Biochemist: The target is an ArsR family transcriptional regulator from Spirochaetota: MNQATCCPDSLIESYAERLKVCGHPVRLKILCLIEKENACVSELWQCLQQSQPVISQHLAVLKNKGIVSSAVDGNRRIYSISDDFVKAIIKSFPHQV

The starting design is a 63-residue minibinder: QSYREAFRFVLRYYARSKRERLKRAFARLGLNVSDLEDPEEIVETAMSRLSTRELVEAIGEVA

Backbone model:
Amino acid sequence: MNQATCCPDSLIESYAERLKVCGHPVRLKILCLIEKENACVSELWQCLQQSQPVISQHLAVLKNKGIVSSAVDGNRRIYSISDDFVKAIIKSFPHQV
Amino acid sequence: QSYREAFRFVLRYYARSKRERLKRAFARLGLNVSDLEDPEEIVETAMSRLSTRELVEAIGEVA
């Protein structure tokens, strides 16, 4: 069925851009921790054994592309996946990522 | 699932526009489709053989 799903190029490019940003291994791990464990920023550093600047840079990329959002909860910054397409993808991953 | 249809759209687009890059990304993941020329066959083979995570990584490499 070659033409049954003619999607506008702009929509395809939007999907592709989101998938490009998510396709980085560290960013995929961040997304899993955020969605499945409600991890705060300091927990991301510890679980991923990455420095604060590295994790902050990945979070900035995800936030700038609208994939995640953050809120302050006391002394902590909490991230969540705000993009429904990306959230559905991450929810499909095995629990023991 | 609805996100898998989005994967088909994106993969179909790249199977037509960046075919050799897409095949190389698949090969890096252990999927060899070098003898396939039909974009639909390439896409459906990848969808059936690669996990969701692998599809995201392949698209991320090509995009």

Where do they meet?

Structural biologist: On a mostly helical, largely hydrophobic target surface. The binder's first helix lies against target residues including I12, Y15, A16, L19, F85 and I89. Its fourth helix covers target L19, C22, L28 and F93. All structures and outcomes here come from computation, with no assay behind them.

Biochemist: What does I59L do in the binder's fourth helix?

Structural biologist: Predicted affinity is essentially unchanged. Either isomer rests against target L19, and binder V10 losing contact with target A16 carries no evident cost. The starting design stays.

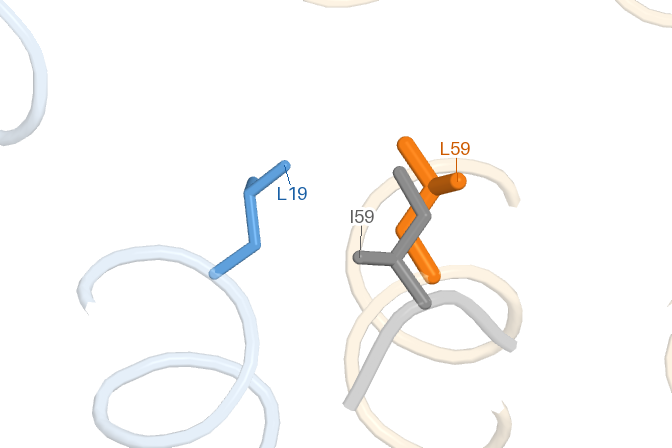
I59L beside target L19, with the old side chain gray, the new one orange and the target blue. Each close-up shows one of several predicted models, with close polar atoms joined by dashes; some don't hold up in repeat predictions, and the text doesn't count them.

Biochemist: And L29A, in the second helix?

Structural biologist: The calculation is indifferent, so leucine is retained. Neither side chain makes lasting contact with the target, which probably explains why trimming it matters so little.

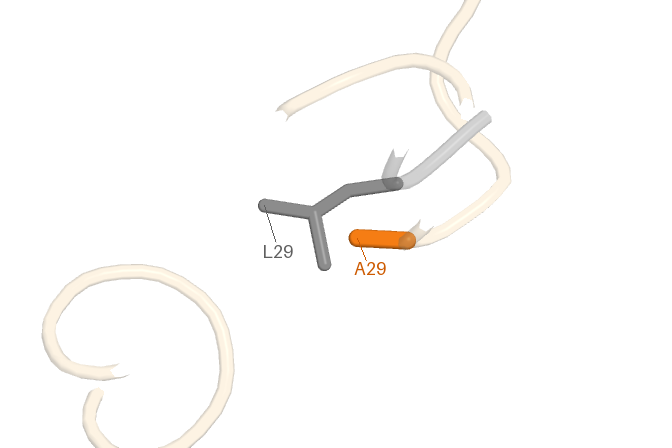
L29A, with no target residue near enough to draw.

Biochemist: What about E5H, in the first helix?

Structural biologist: This mutant is predicted to bind about equally well and is not kept. It removes a negative charge, but neither glutamate nor histidine consistently touches the target.

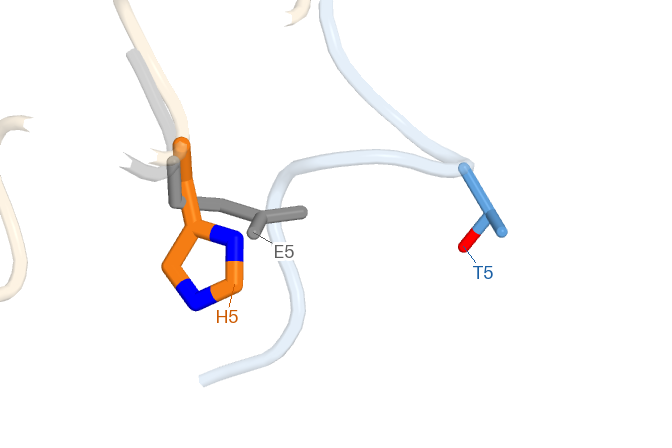
E5H, shown with target T5.

Biochemist: How does E57D fare in the fourth helix?

Structural biologist: It is a predicted loss. Glutamate lies against target L28, whereas the aspartate mutant cannot be placed reliably on the target. Since the charge is the same, glutamate's extra methylene may supply the necessary reach. Aspartate is also less comfortable in helices.

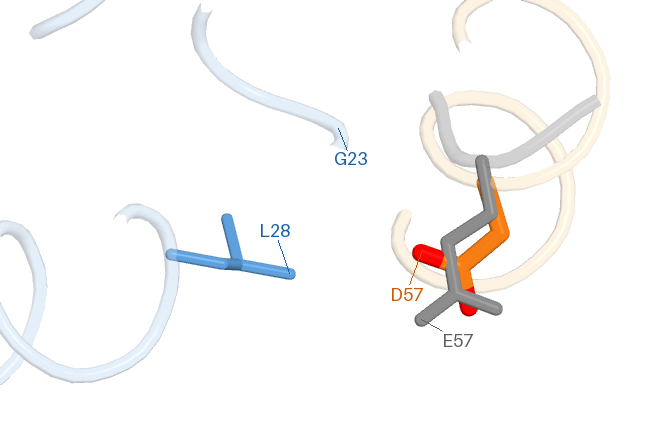
E57D near target G23 and L28.

Biochemist: And R53A, one turn earlier?

Structural biologist: Predicted binding holds level, and arginine stays. Alanine still touches target F93, suggesting that neither the long side chain nor its positive charge is essential.

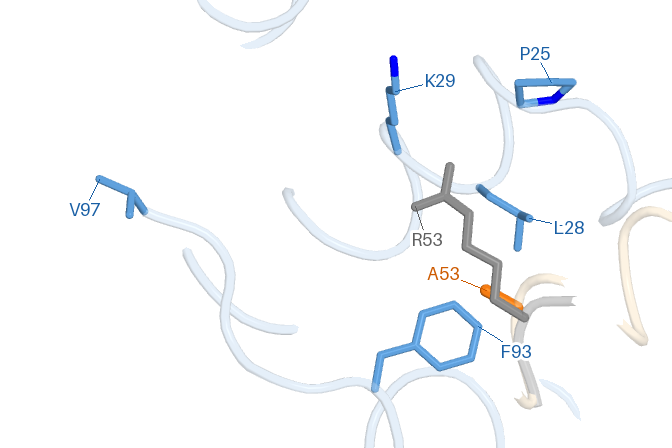
R53A among target P25, L28, K29, F93 and V97.

Biochemist: What happens with F7I, in the first helix?

Structural biologist: Predicted affinity increases, making this the best design so far. Phenylalanine touches target L19 and I89, while isoleucine keeps only L19, and binder Y3 loses its hydrogen bond to target S92. Those losses don't explain the gain, though a smaller side chain might let the helix settle better. The following mutants carry F7I.

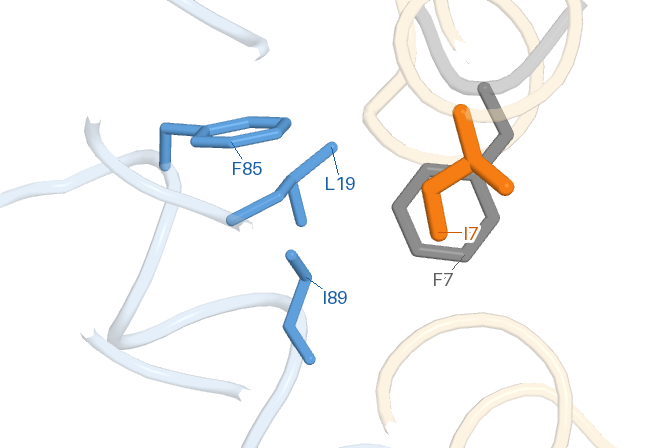
F7I with target L19, F85 and I89.

Biochemist: What about A6D, next door?

Structural biologist: It is predicted to bind far worse. Alanine nestles against target Y15 and F85, and with aspartate no dependable binding arrangement emerges. Burying a charge against those aromatic rings is probably costly.

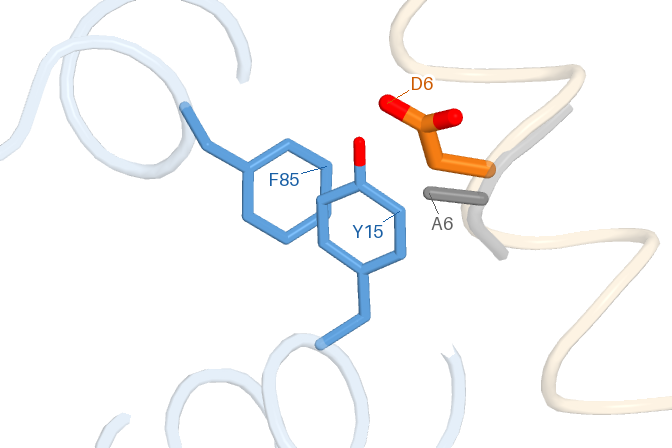
A6D beside target Y15 and F85.

Biochemist: And Y3N, near the start of that helix?

Structural biologist: That is a poorer predicted binder. Tyrosine spans target F85, A88, I89 and S92, while asparagine reaches only I89. A small polar amide apparently cannot replace the ring's broad surface.

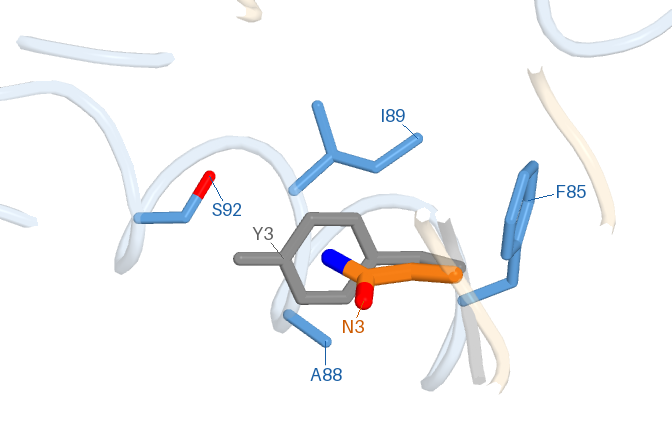
Y3N with target F85, A88, I89 and S92.

Biochemist: Back in the fourth helix, what does R53F do?

Structural biologist: The calculation disfavors it. Phenylalanine keeps the contact with target F93 and adds target L28, but binder E57 loses its own contact with L28. The ring may displace a useful neighbor, so a new hydrophobic contact need not be a net benefit.

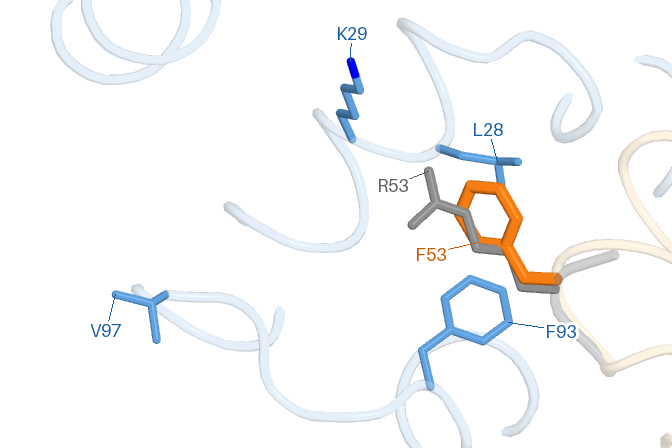
R53F among target L28, K29, F93 and V97.

Biochemist: And R53E?

Structural biologist: Predicted affinity decreases sharply. Where arginine rests on target F93, glutamate leaves the complex without a trustworthy geometry. Alanine is tolerated, so losing the positive charge is unlikely to be the cause. More plausibly, a carboxylate suits this hydrophobic patch poorly.

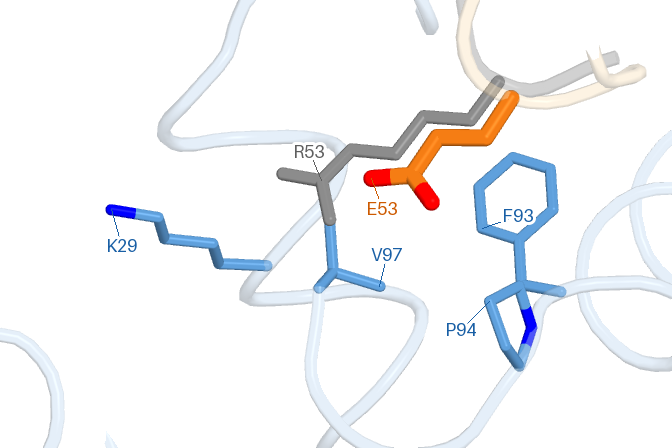
R53E with target K29, F93, P94 and V97.

Biochemist: What about R53P?

Structural biologist: It brings a large predicted loss. The binder's placement becomes uncertain, and with it the contact to target F93. Proline lacks a backbone amide hydrogen and restricts the chain, so it may distort the fourth helix in a way alanine does not.

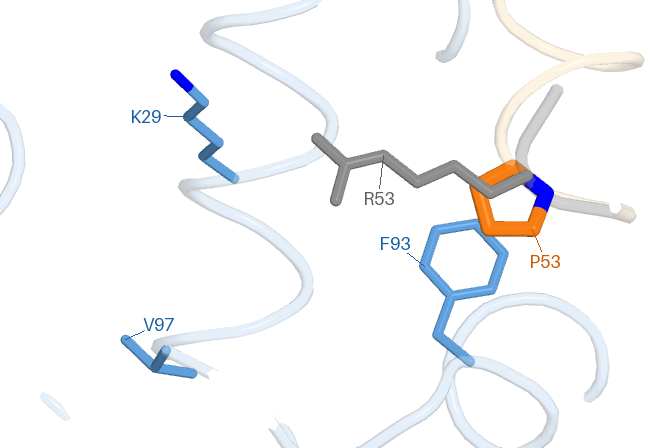
R53P near target K29, F93 and V97.

Biochemist: How does the loop substitution D38N do?

Structural biologist: There is no appreciable predicted change, and it is not adopted. Neither residue engages the target steadily. Elsewhere, binder Y13 regains a contact with target I12 that it has in the starting design, without evident benefit.

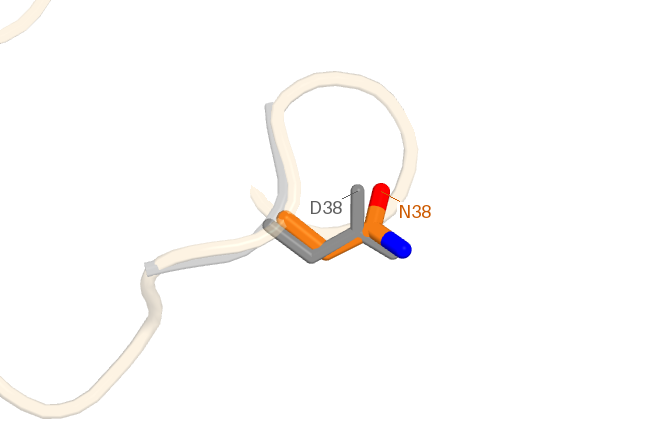
D38N, with no target residue within drawing distance.

Biochemist: And Q1L, at the binder's amino terminus?

Structural biologist: It is neutral in the calculation. Leucine reaches target Y15, where glutamine has no stable partner, and binder Y13 again meets target I12. A contact from a potentially mobile chain end may be worth little. The best design so far still carries only F7I.

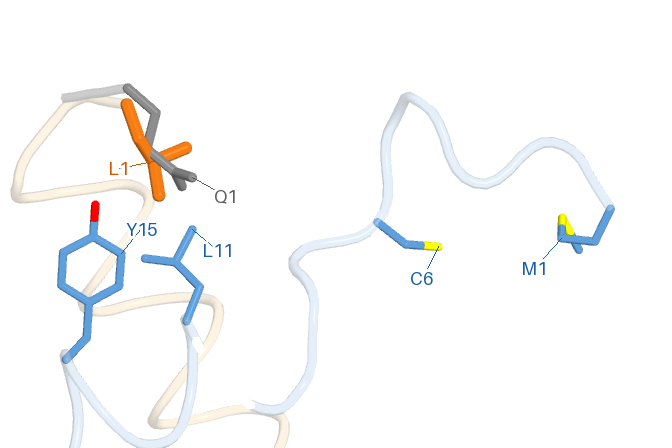
Q1L with target M1, C6, L11 and Y15.

Biochemist: What does V10W do in the first helix?

Structural biologist: This mutant is a much poorer predicted binder. Valine fits against target Y15, A16 and L19, but tryptophan yields no convincing docked structure. Both are hydrophobic, so the likely problem is the indole's bulk.

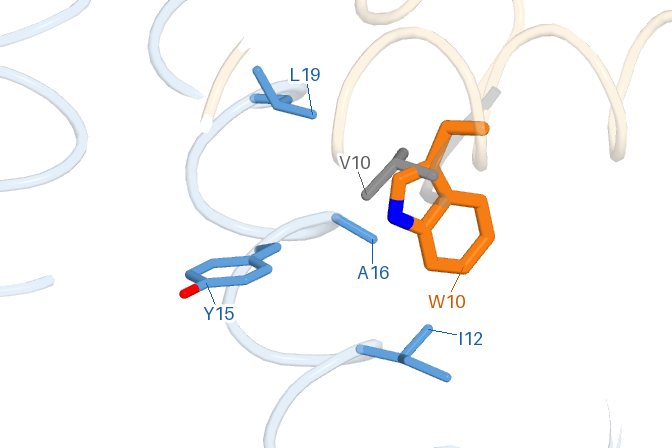
V10W among target I12, Y15, A16 and L19.

Biochemist: And G60F, in the fourth helix?

Structural biologist: It is strongly disfavored by the calculation. Glycine just grazes target L19, K20 and G23, and with phenylalanine the binding mode is unresolved. Those light contacts probably mark a close approach between the chains, with no room for a ring.

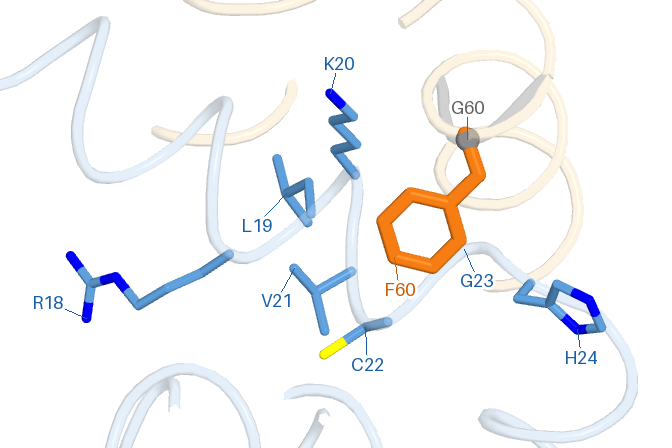
G60F laid onto the earlier design's pose, with target residues R18 through H24.

Biochemist: What about F9A, in the first helix?

Structural biologist: It gives a large predicted gain and joins F7I in the best design so far. Phenylalanine touches target M1 and C7, whereas alanine has no steady partner in this mutant. Binder Y13 picks up target I12, but that also happens in mutants that don't improve, so the contacts leave the gain unexplained. Possibly the ring sits awkwardly against the target's amino-terminal segment.

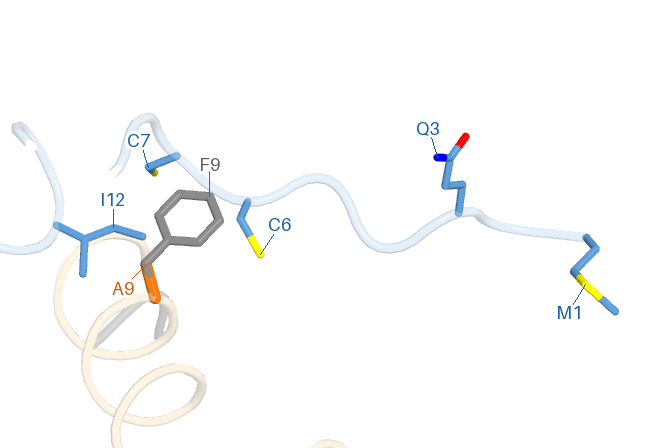
F9A with target M1, Q3, C6, C7 and I12.

Biochemist: And Y13K, one turn along?

Structural biologist: It is predicted to bind better and is carried forward too. Lysine preserves tyrosine's contact with target I12 and adds a salt bridge to target E13, while binder V56 gains target L28. Lysine seems suited to this spot, offering a hydrocarbon stem to the isoleucine and a positive tip to the glutamate.

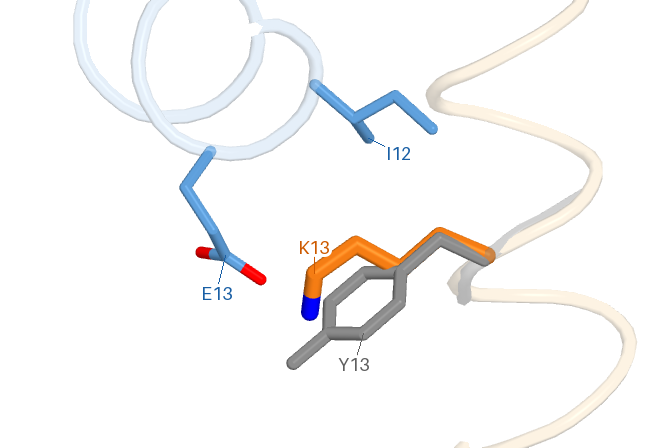
Y13K beside target I12 and E13.

Biochemist: How does V56N fare in the fourth helix?

Structural biologist: Predicted affinity falls steeply. Valine sits among target L19, C22 and L28, while the asparagine mutant has no well-defined position on the target. Its amide would probably shed water there without finding replacement hydrogen bonds.

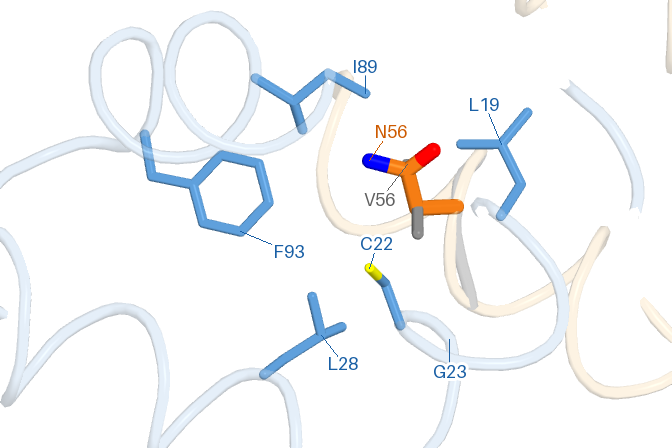
V56N laid onto the earlier design's pose, with target L19, C22, G23, L28, I89 and F93.

Biochemist: And V56Q?

Structural biologist: That is also a large predicted loss. Valine's contacts with target L19, C22 and L28 again give way to an uncertain complex. Extra length doesn't rescue the amide, which suggests that this patch needs a nonpolar side chain.

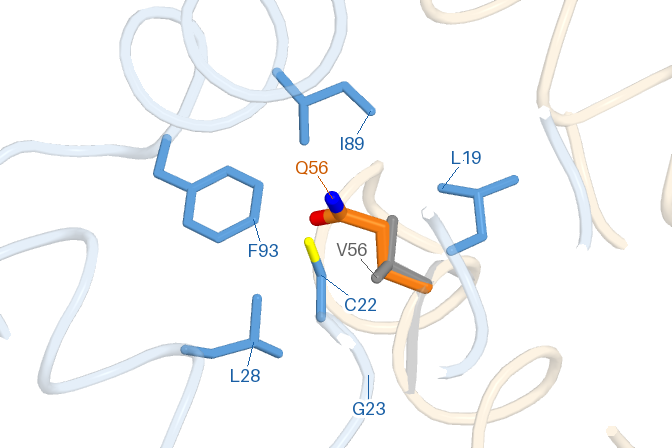
V56Q superimposed on the earlier design's pose, near target L19, C22, G23, L28, I89 and F93.

Biochemist: Which design is best overall?

Structural biologist: F7I/F9A/Y13K, which has a confidently modelled interface and is predicted to bind far better than the start. Its sequence is: QSYREAIRAVLRKYARSKRERLKRAFARLGLNVSDLEDPEEIVETAMSRLSTRELVEAIGEVA

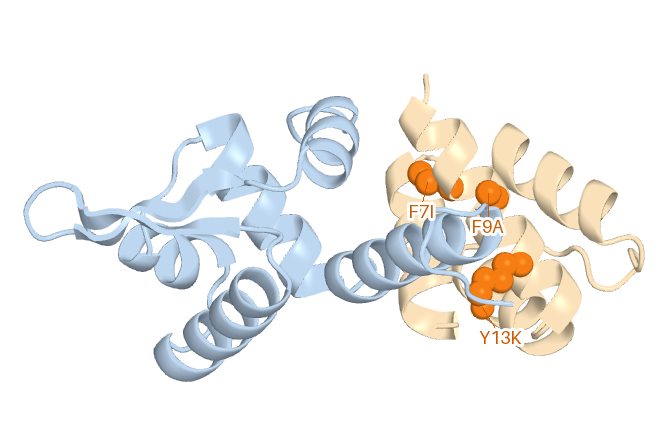
The whole final complex, with the target pale blue, the binder pale orange and the F7I/F9A/Y13K side chains as orange spheres.

Biochemist: So what does this target want from a binder?

Structural biologist: The predictions favor two helices presenting a closely fitted, mostly nonpolar face. On the binder's first helix, that means a broad ring at Y3 across target F85, A88, I89 and S92, a small A6 against target Y15 and F85, and compact aliphatic I7 and V10 around target L19. Alanine is preferred to phenylalanine at binder position 9, where it touches target I12 in the final complex, and K13 supplies a positive partner for target E13.

On the fourth helix, they favor hydrophobic V56 against target L19, C22 and L28, glutamate over aspartate at 57, and glycine over a bulky ring at 60. Binder position 59 accepts isoleucine or leucine, and position 53 accepts arginine or alanine beside target F93.

They argue against aspartate at binder position 6, amides at 3 or 56, large aromatics at 10 or 60, and glutamate, proline or phenylalanine at 53. Across this surface, the predictions reward side chains sized to the available space more than added hydrophobic bulk.